# Redesigning a Minibinder for a STAS/SEC14 Domain Protein, One Step at a Time

The target is a STAS/SEC14 domain-containing protein from Cytophagales.

Target sequence: MMYTVSDFVCVQHDWSIGLLRHRWNGVERFAGLSLFQSVHESLLDLAVNHEASSWLIELSAAPLNVEDQMWIEGTWLPALADTKVRRIAIVADDAYNLMVVEELLPISKRLVGRSVQFFADSHTALEWLTGSAAAANDLQQEWDEALETNPSLT

Starting minibinder sequence: GEELDRLIEAFRKWQFGQYDDIEEAAREIGEDFTPENFEEVLEALVEIYLKYRAERKGKDDPNDPERREKVRKRLERFLKNFRKYLKRLARRR

The predicted pose of the binder on its target:
Amino acid sequence: MMYTVSDFVCVQHDWSIGLLRHRWNGVERFAGLSLFQSVHESLLDLAVNHEASSWLIELSAAPLNVEDQMWIEGTWLPALADTKVRRIAIVADDAYNLMVVEELLPISKRLVGRSVQFFADSHTALEWLTGSAAAANDLQQEWDEALETNPSLT
Amino acid sequence: GEELDRLIEAFRKWQFGQYDDIEEAAREIGEDFTPENFEEVLEALVEIYLKYRAERKGKDDPNDPERREKVRKRLERFLKNFRKYLKRLARRR
């Protein structure tokens, strides 16, 4: 089910299989504001309330700024460790954000007992998270169709 | 100087996503960002970031040594990662 489609973030979930998926598109135009933190707090609430077991995180070319990196390390990772999430798939086609996440995630004691894997594309990540090529195809088709009806998000 | 000020502003804009073409902006920054000015750029970014935190949050103490050191470490890593990023961009066509 597509939960949110906006300029800054796209969210899909399927609670019957414990899946939470989002893509961070964010380009912030206001100095001093970080929509990143408020959006990711809301996603953590969803993951807790629905006991998500899998989280697919897609990063666009928009750089993760230093404030957001410090927030990930100091707030998101500790909060994530208290969820039921056991598998995290990262898709990033931009080298900067990939390097940032590769540095932040592997050194966290908060991820002990969890699997974090990096993928070149979302379909492969969905297959790993769901265990089903058919489910991955259906989820990706729903995602692609939703984005086509909102062309400002491409 | 004026060249340093432009470089610092360009880094600030880049890390806040204020460029339409993030990769081209990074290449332009990389023309002026050198090993020789690394520490000078780092110290300038630390001061700007701490000022930004104080203005936005209103309650951060920019003179707290522990907070300043955490910010400095993260910004140093940012600059090192930015240089690695430039190397990867140079290998693409």
């Amino acid at each position: 089910m597509m939960y949110t489609v906006s300029d800054f973030v796209c969210v899909q979930h399927d609670w019957s299989i414990g899946l939470l998926r989002h893509r961070w598109n964010g380009v912030e135009r206001f100095a001093g504001l970080s929509l990143f933190q408020s959006v990711h707090e809301s996603l953590l609430d969803l993951a807790v309330n629905h006991e998500a077991s899998s989280w697919l995180i897609e990063l666009s070319a928009a750089p993760l700024n230093v404030e957001d990196q410090m927030w990930i390390e100091g707030t998101w990772l500790p909060a994530l460790a208290d969820t039921k999430v056991r598998r995290i798939a990262i898709v990033a086609d931009d080298a900067y954000n990939l390097m940032v996440v590769e540095e932040l995630l592997p050194i966290s004691k908060r991820l002990v007992g969890r699997s974090v894997q990096f993928f070149a594309d979302s379909h492969t990540a969905l297959e790993w998270l769901t265990g089903s090529a058919a489910a991955a195809n259906d989820l990706q088709q729903e995602w692609d169709e939703a984005l086509e009806t909102n062309p400002s998000l491409t | 100087g004026e060249e340093l000020d432009r470089l610092i502003e360009a880094f600030r804009k880049w890390q806040f996503g204020q460029y339409d073409d993030i990769e081209e902006a990074a290449r332009e920054i990389g023309e002026d960002f050198t090993p020789e000015n690394f520490e000078e750029v780092l110290e300038a970014l630390v001061e700007i970031y701490l000022k930004y935190r104080a203005e936005r949050k209103g309650k951060d103490d920019p003179n707290d040594p522990e907070r300043r050191e955490k910010v400095r470490k993260r910004l140093e890593r940012f600059l090192k990662n930015f240089r690695k990023y430039l190397k990867r961009l140079a290998r693409r066509r």

Every structure and every effect on binding described here was computed by a structure prediction model, so treat them as reasonable guesses, not measurements.

## Step 1: K57->M / V71->N

The first step made two substitutions in the starting design: K57->M on the binder's helix 3 and V71->N on helix 4. The pair was predicted to impair binding severely, so the starting design remained the current lead. K57 had only grazed the target's E67, while V71 packed against the target's M70. With both changed, the model found no reliable placement for either residue. Polar asparagine is probably a poorer partner for M70 than greasy valine, but the pair cannot be separated.

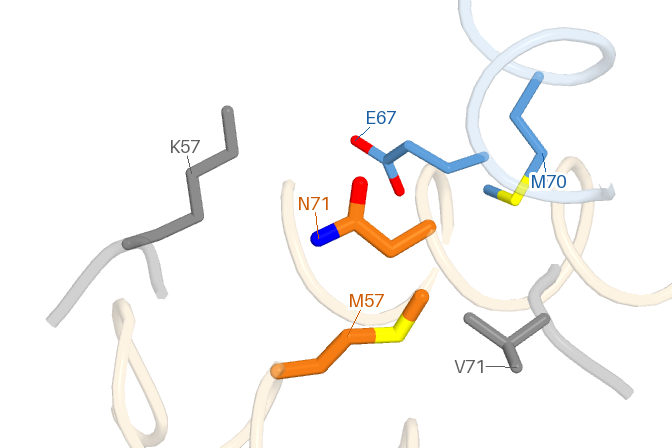
K57->M / V71->N near the target's E67 and M70, with old side chains in gray, new ones in orange and target residues in blue. Here and below, any dashes link polar atoms that lie close in one sampled model; the text follows the consensus of the predictions, so the two can differ.

## Step 2: F78->H

Next came a single substitution on helix 4, F78->H. It underperformed the current lead in silico by a wide margin and was dropped. F78 had packed against the target's V66 and Y96, and H78 had no dependable position there. Histidine keeps an aromatic ring, but a smaller and more polar one, which likely suits this greasy contact less well.

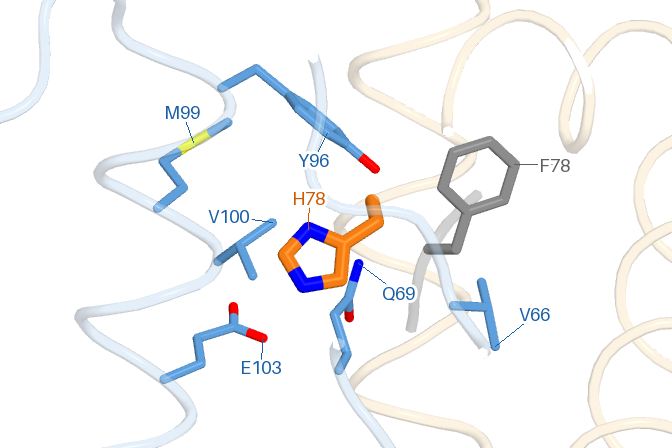
F78->H, drawn with the target's V66, Q69, Y96, M99, V100 and E103.

## Step 3: Q15->E

On helix 1, Q15->E swapped a neutral side chain for a negatively charged one of similar size. It outperformed the current lead in silico by a large margin and became the new lead. Q15 had packed against the target's N65 and V66. E15 kept both contacts, its side chain hydrogen-bonded to the backbone of the target's V66 and E67, and its own backbone bonded to N65. The charge probably strengthens this polar network. Elsewhere, Y19 gained packing on the target's P63 and R77 a salt bridge with E73, while F78 lost its contact with Y96.

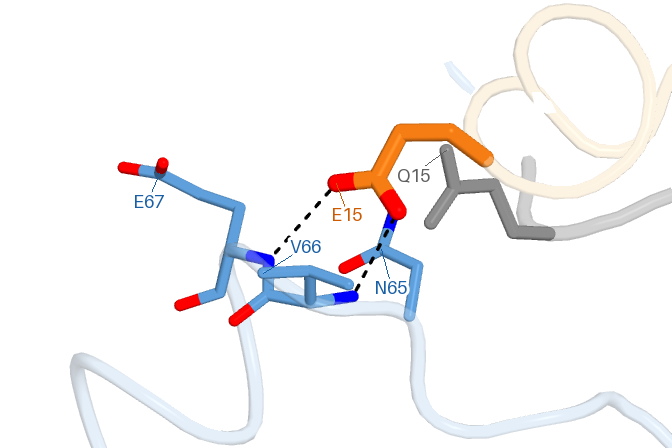
Q15->E beside the target's N65, V66 and E67.

## Step 4: E15->K / Y49->L

This step paired E15->K on helix 1 with Y49->L on helix 3. The result was a large predicted loss, and the current lead was kept. E15 had its hydrogen bonds around N65, V66 and E67, while Y49 packed on the target's V66 and hydrogen-bonded to E67. Neither replacement was placed with confidence. Lysine reverses the charge at 15 and leucine removes a hydroxyl at 49, so either could plausibly be at fault.

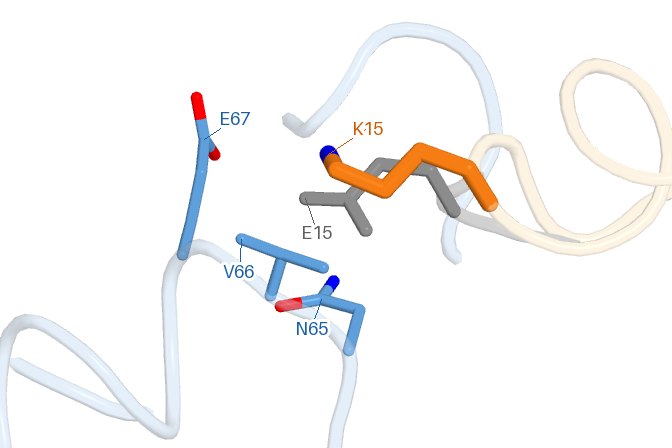
E15->K, shown with the target's N65, V66 and E67.

## Step 5: F78->H

F78->H was tried again, this time on the lead carrying E15. Binding was once more predicted to be far weaker, and the substitution was not carried forward. F78 now packed on the target's V66 alone, and H78 again lacked a trustworthy pose. The same inference holds in the new background: a polar ring is probably a poor match for a greasy valine.

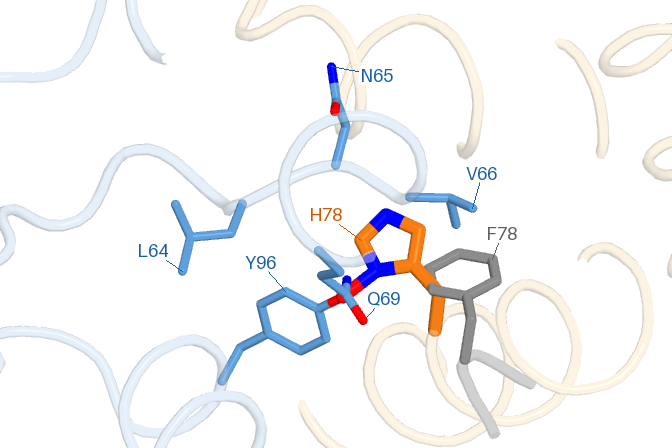
F78->H in the newer lead, with the target's L64, N65, V66, Q69 and Y96.

## Step 6: Y19->D

Y19 sits in a loop, where it packed against the target's P63; the substitution here was Y19->D. It was predicted to impair binding, though less drastically than the step before, and the lead did not change. D19 made no lasting contact with the target. Aspartate is small and charged, so it likely cannot replace a broad aromatic surface against proline. A new contact between the binder's F82 and the target's Y96 did not make up the difference.

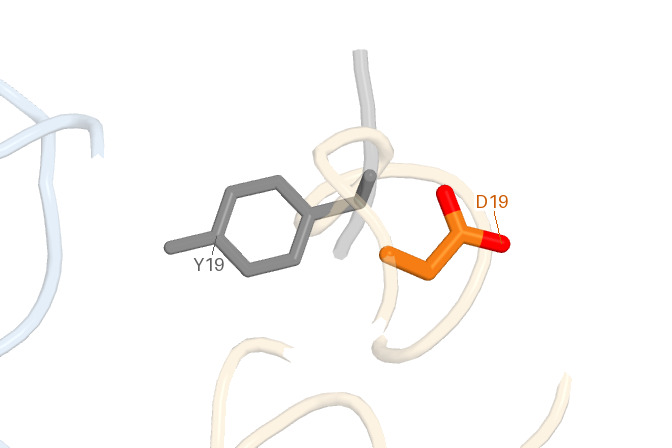
Y19->D, with no target residue close enough to be drawn.

## Step 7: E15->W / R77->Y

Two substitutions were combined here, E15->W on helix 1 and R77->Y on helix 4. Together they underperformed the current lead in silico by a wide margin, and neither was kept. E15 had held its hydrogen bonds near N65, V66 and E67, and R77 a salt bridge with the target's E73. Both new residues came out without a credible position. Each replaces a charged side chain with a neutral aromatic one, a likely poor trade at polar contacts, but the step cannot assign the blame.

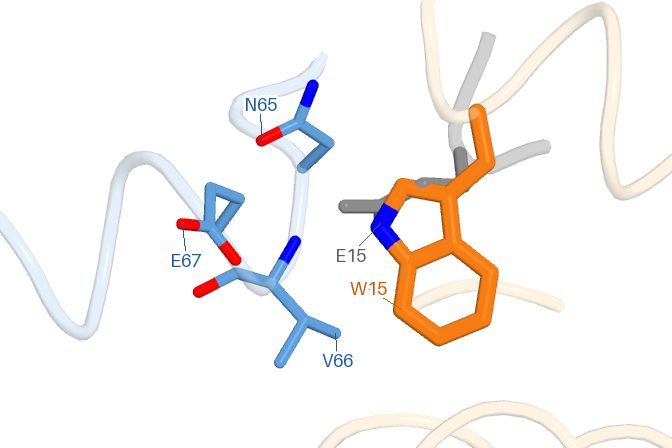
E15->W, drawn with the target's N65, V66 and E67.

## Step 8: R53->H

On helix 3, R53->H altered a residue that formed a salt bridge with the target's E67. The predicted loss was large, and the lead stayed in place. H53 still packed against E67, but the salt bridge was gone. Histidine is mostly uncharged at neutral pH, so touching E67 is probably no substitute for pairing with its charge.

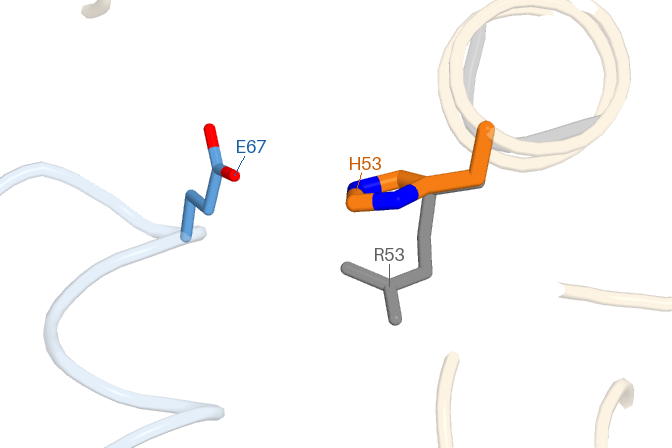
R53->H next to the target's E67.

## Step 9: F78->L

Position 78 returned with F78->L, a greasy replacement instead of a polar one. This too was predicted to impair binding badly, and F78 was retained. The phenylalanine had packed on the target's V66; L78 was given no confident placement. Leucine is hydrophobic but smaller and not aromatic, which suggests that greasiness alone is not enough here.

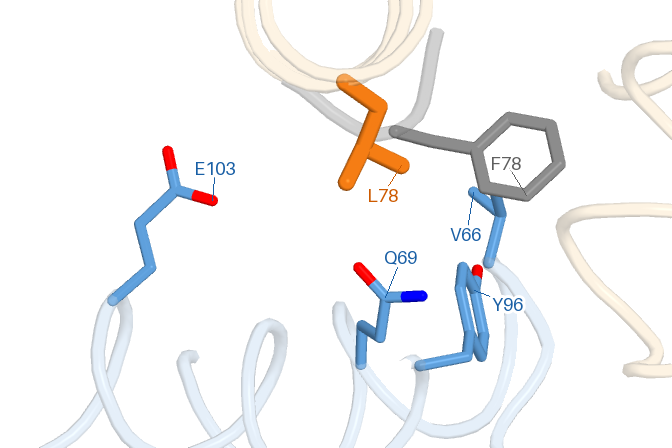
F78->L, with the target's V66, Q69, Y96 and E103.

## Step 10: K70->E / Y85->W

Both substitutions in this step lay on helix 4: K70->E and Y85->W. The combination fell far behind the current lead in silico and was set aside. K70 had made only marginal contact with the target's M70, whereas Y85 packed on the target's A95, Y96 and M99. Neither new side chain settled reliably. Tryptophan's extra bulk may not fit where tyrosine did, though the charge reversal at 70 could also have contributed.

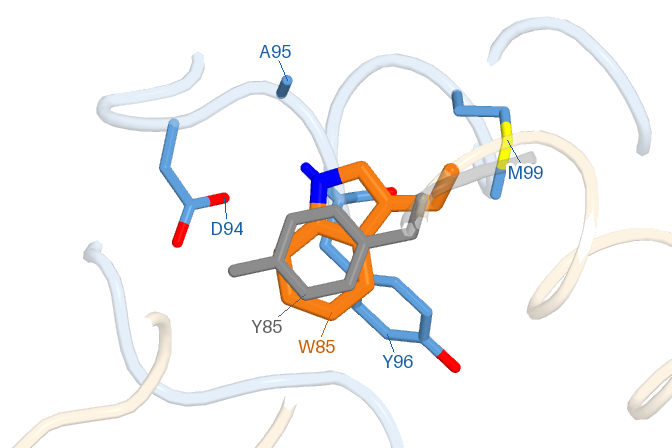
Y85->W, shown with the target's D94, A95, Y96 and M99.

## Step 11: R77->A

R77->A tested position 77 alone, trimming a long charged side chain to a methyl group. It brought a large predicted loss, leaving the lead as before. R77 had formed a salt bridge with the target's E73, and A77 had no convincing pose. Alanine cannot pair with an acidic residue, which is the likeliest reason for the drop.

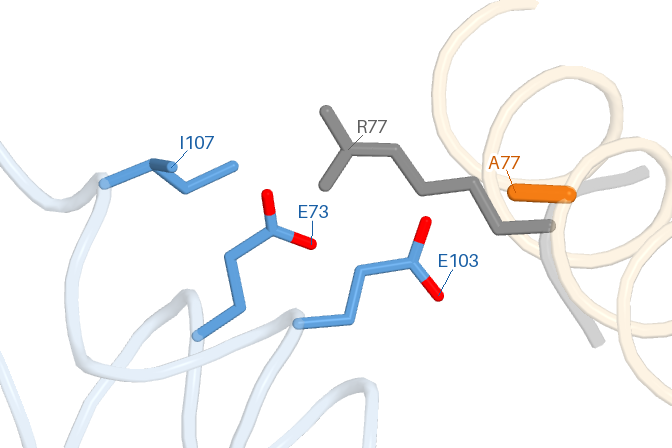
R77->A, with the target's E73, E103 and I107.

## Step 12: Y85->F

Y85->F removed only a hydroxyl group. Even so, binding was predicted to be much worse, and the substitution was rejected. F85 still packed on the target's Y96 and M99 but lost A95, while the binder's R74 lost a hydrogen bond to the target's Q69. These changes point in the right direction, yet they look modest beside so large a drop, so the explanation is incomplete.

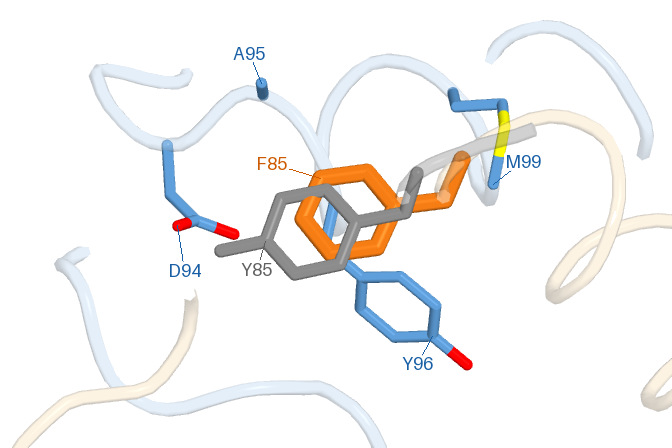
Y85->F, drawn with the target's D94, A95, Y96 and M99.

## Step 13: R56->M / Y85->M

Here R56->M on helix 3 accompanied Y85->M on helix 4. The pair was predicted to bind about as well as the current lead, which was therefore kept. R56 lost its salt bridge with the target's E67, and M56 found no stable partner. M85, however, preserved all of Y85's packing on A95, Y96 and M99, as a long, greasy side chain plausibly can. Other contacts shifted both ways, including a lost salt bridge between R77 and E73.

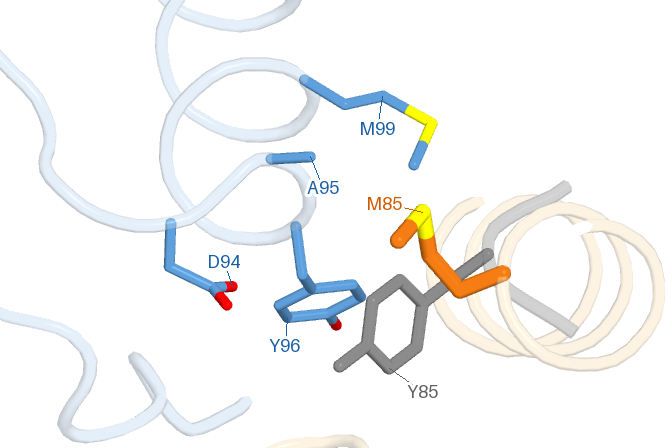
Y85->M, with the target's D94, A95, Y96 and M99.

## Step 14: F38->K

F38->K changed a helix 3 residue that did not touch the target. It was predicted to improve binding and became the new lead. K38 did not reach the target either, so direct contacts cannot explain the gain. Elsewhere, F11 picked up packing on the target's V66, W14 on N65 and I22 on Y96, while Y19 lost P63. Whether those shifts caused the improvement is unclear.

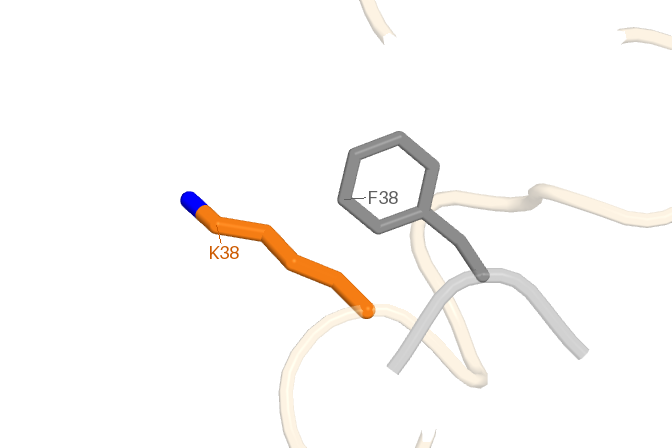
F38->K, with no target residue close enough to be drawn.

## Step 15: R77->F

In the new lead, R77 packed on the target's E103 and formed a salt bridge with it; R77->F replaced that charge with an aromatic ring. The substitution underperformed in silico by a wide margin and was discarded. F77 packed on both V100 and E103, but could not form a salt bridge. The likely lesson is that extra greasy contact does not repay a lost charge pair. Salt bridging by R56 to E67 also disappeared.

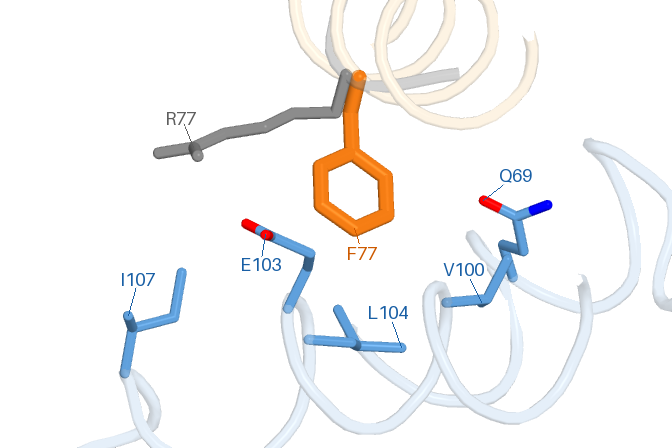
R77->F, with the target's Q69, V100, E103, L104 and I107.

## Step 16: I22->P / N81->L

This step joined I22->P on helix 2 with N81->L on helix 4. The pair outperformed the current lead in silico and was carried forward. P22 kept I22's packing on the target's P63 but gave up Y96. N81 had touched only M99, whereas L81 packed on Y96, M99, V100 and E103. A greasy side chain probably suits that mostly hydrophobic patch better, though the pair was never split.

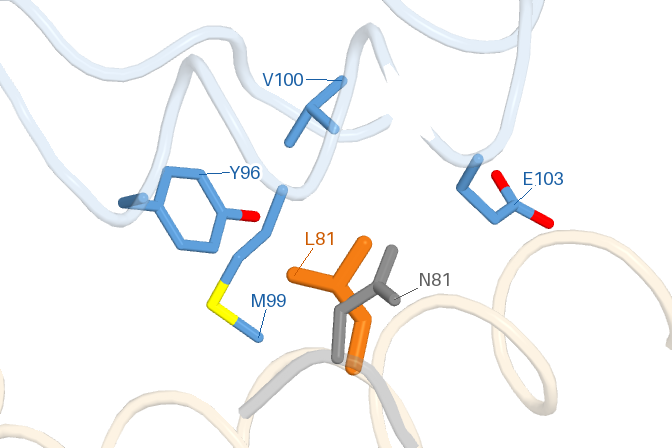
N81->L, with the target's Y96, M99, V100 and E103.

## The final design

The best design overall was the one from step 16, carrying Q15->E, F38->K, I22->P and N81->L. It is predicted to bind far better than the starting design.

Final minibinder sequence: GEELDRLIEAFRKWEFGQYDDPEEAAREIGEDFTPENKEEVLEALVEIYLKYRAERKGKDDPNDPERREKVRKRLERFLKLFRKYLKRLARRR

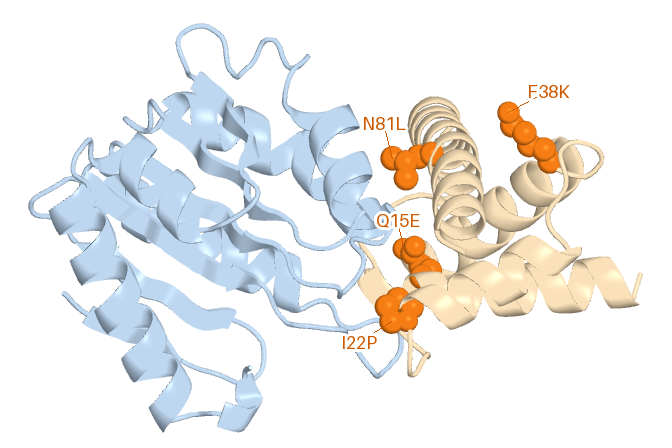
The whole final complex, with the target in pale blue, the binder in pale orange and the side chains that differ from the start as orange spheres.

## What this target wants from a binder

The predictions favor a binder that combines greasy packing with well-placed charges. Position 15 favors glutamate, which bonds to the backbone around the target's V66 and E67; lysine and tryptophan fared badly there, though each was tested alongside another change.

Arginine is favored at 53, facing E67, and at 77, facing E73 and E103. Histidine at 53 failed, as did alanine and phenylalanine at 77, so avoid giving up positive charge at either.

Position 78 favors phenylalanine against V66: histidine and leucine both failed, suggesting a need for a ring that is also greasy. Tyrosine at 19 suits P63 better than aspartate. At 85, tyrosine is the safe choice against A95, Y96 and M99. Phenylalanine did poorly, yet methionine held level when paired with R56->M, so the rule there remains unsettled.

Leucine at 81 appears to suit the patch formed by Y96, M99, V100 and E103, with the caveat that it arrived together with proline at 22. Lysine at 38 helped without touching the target, a reminder that contacts do not explain every predicted gain.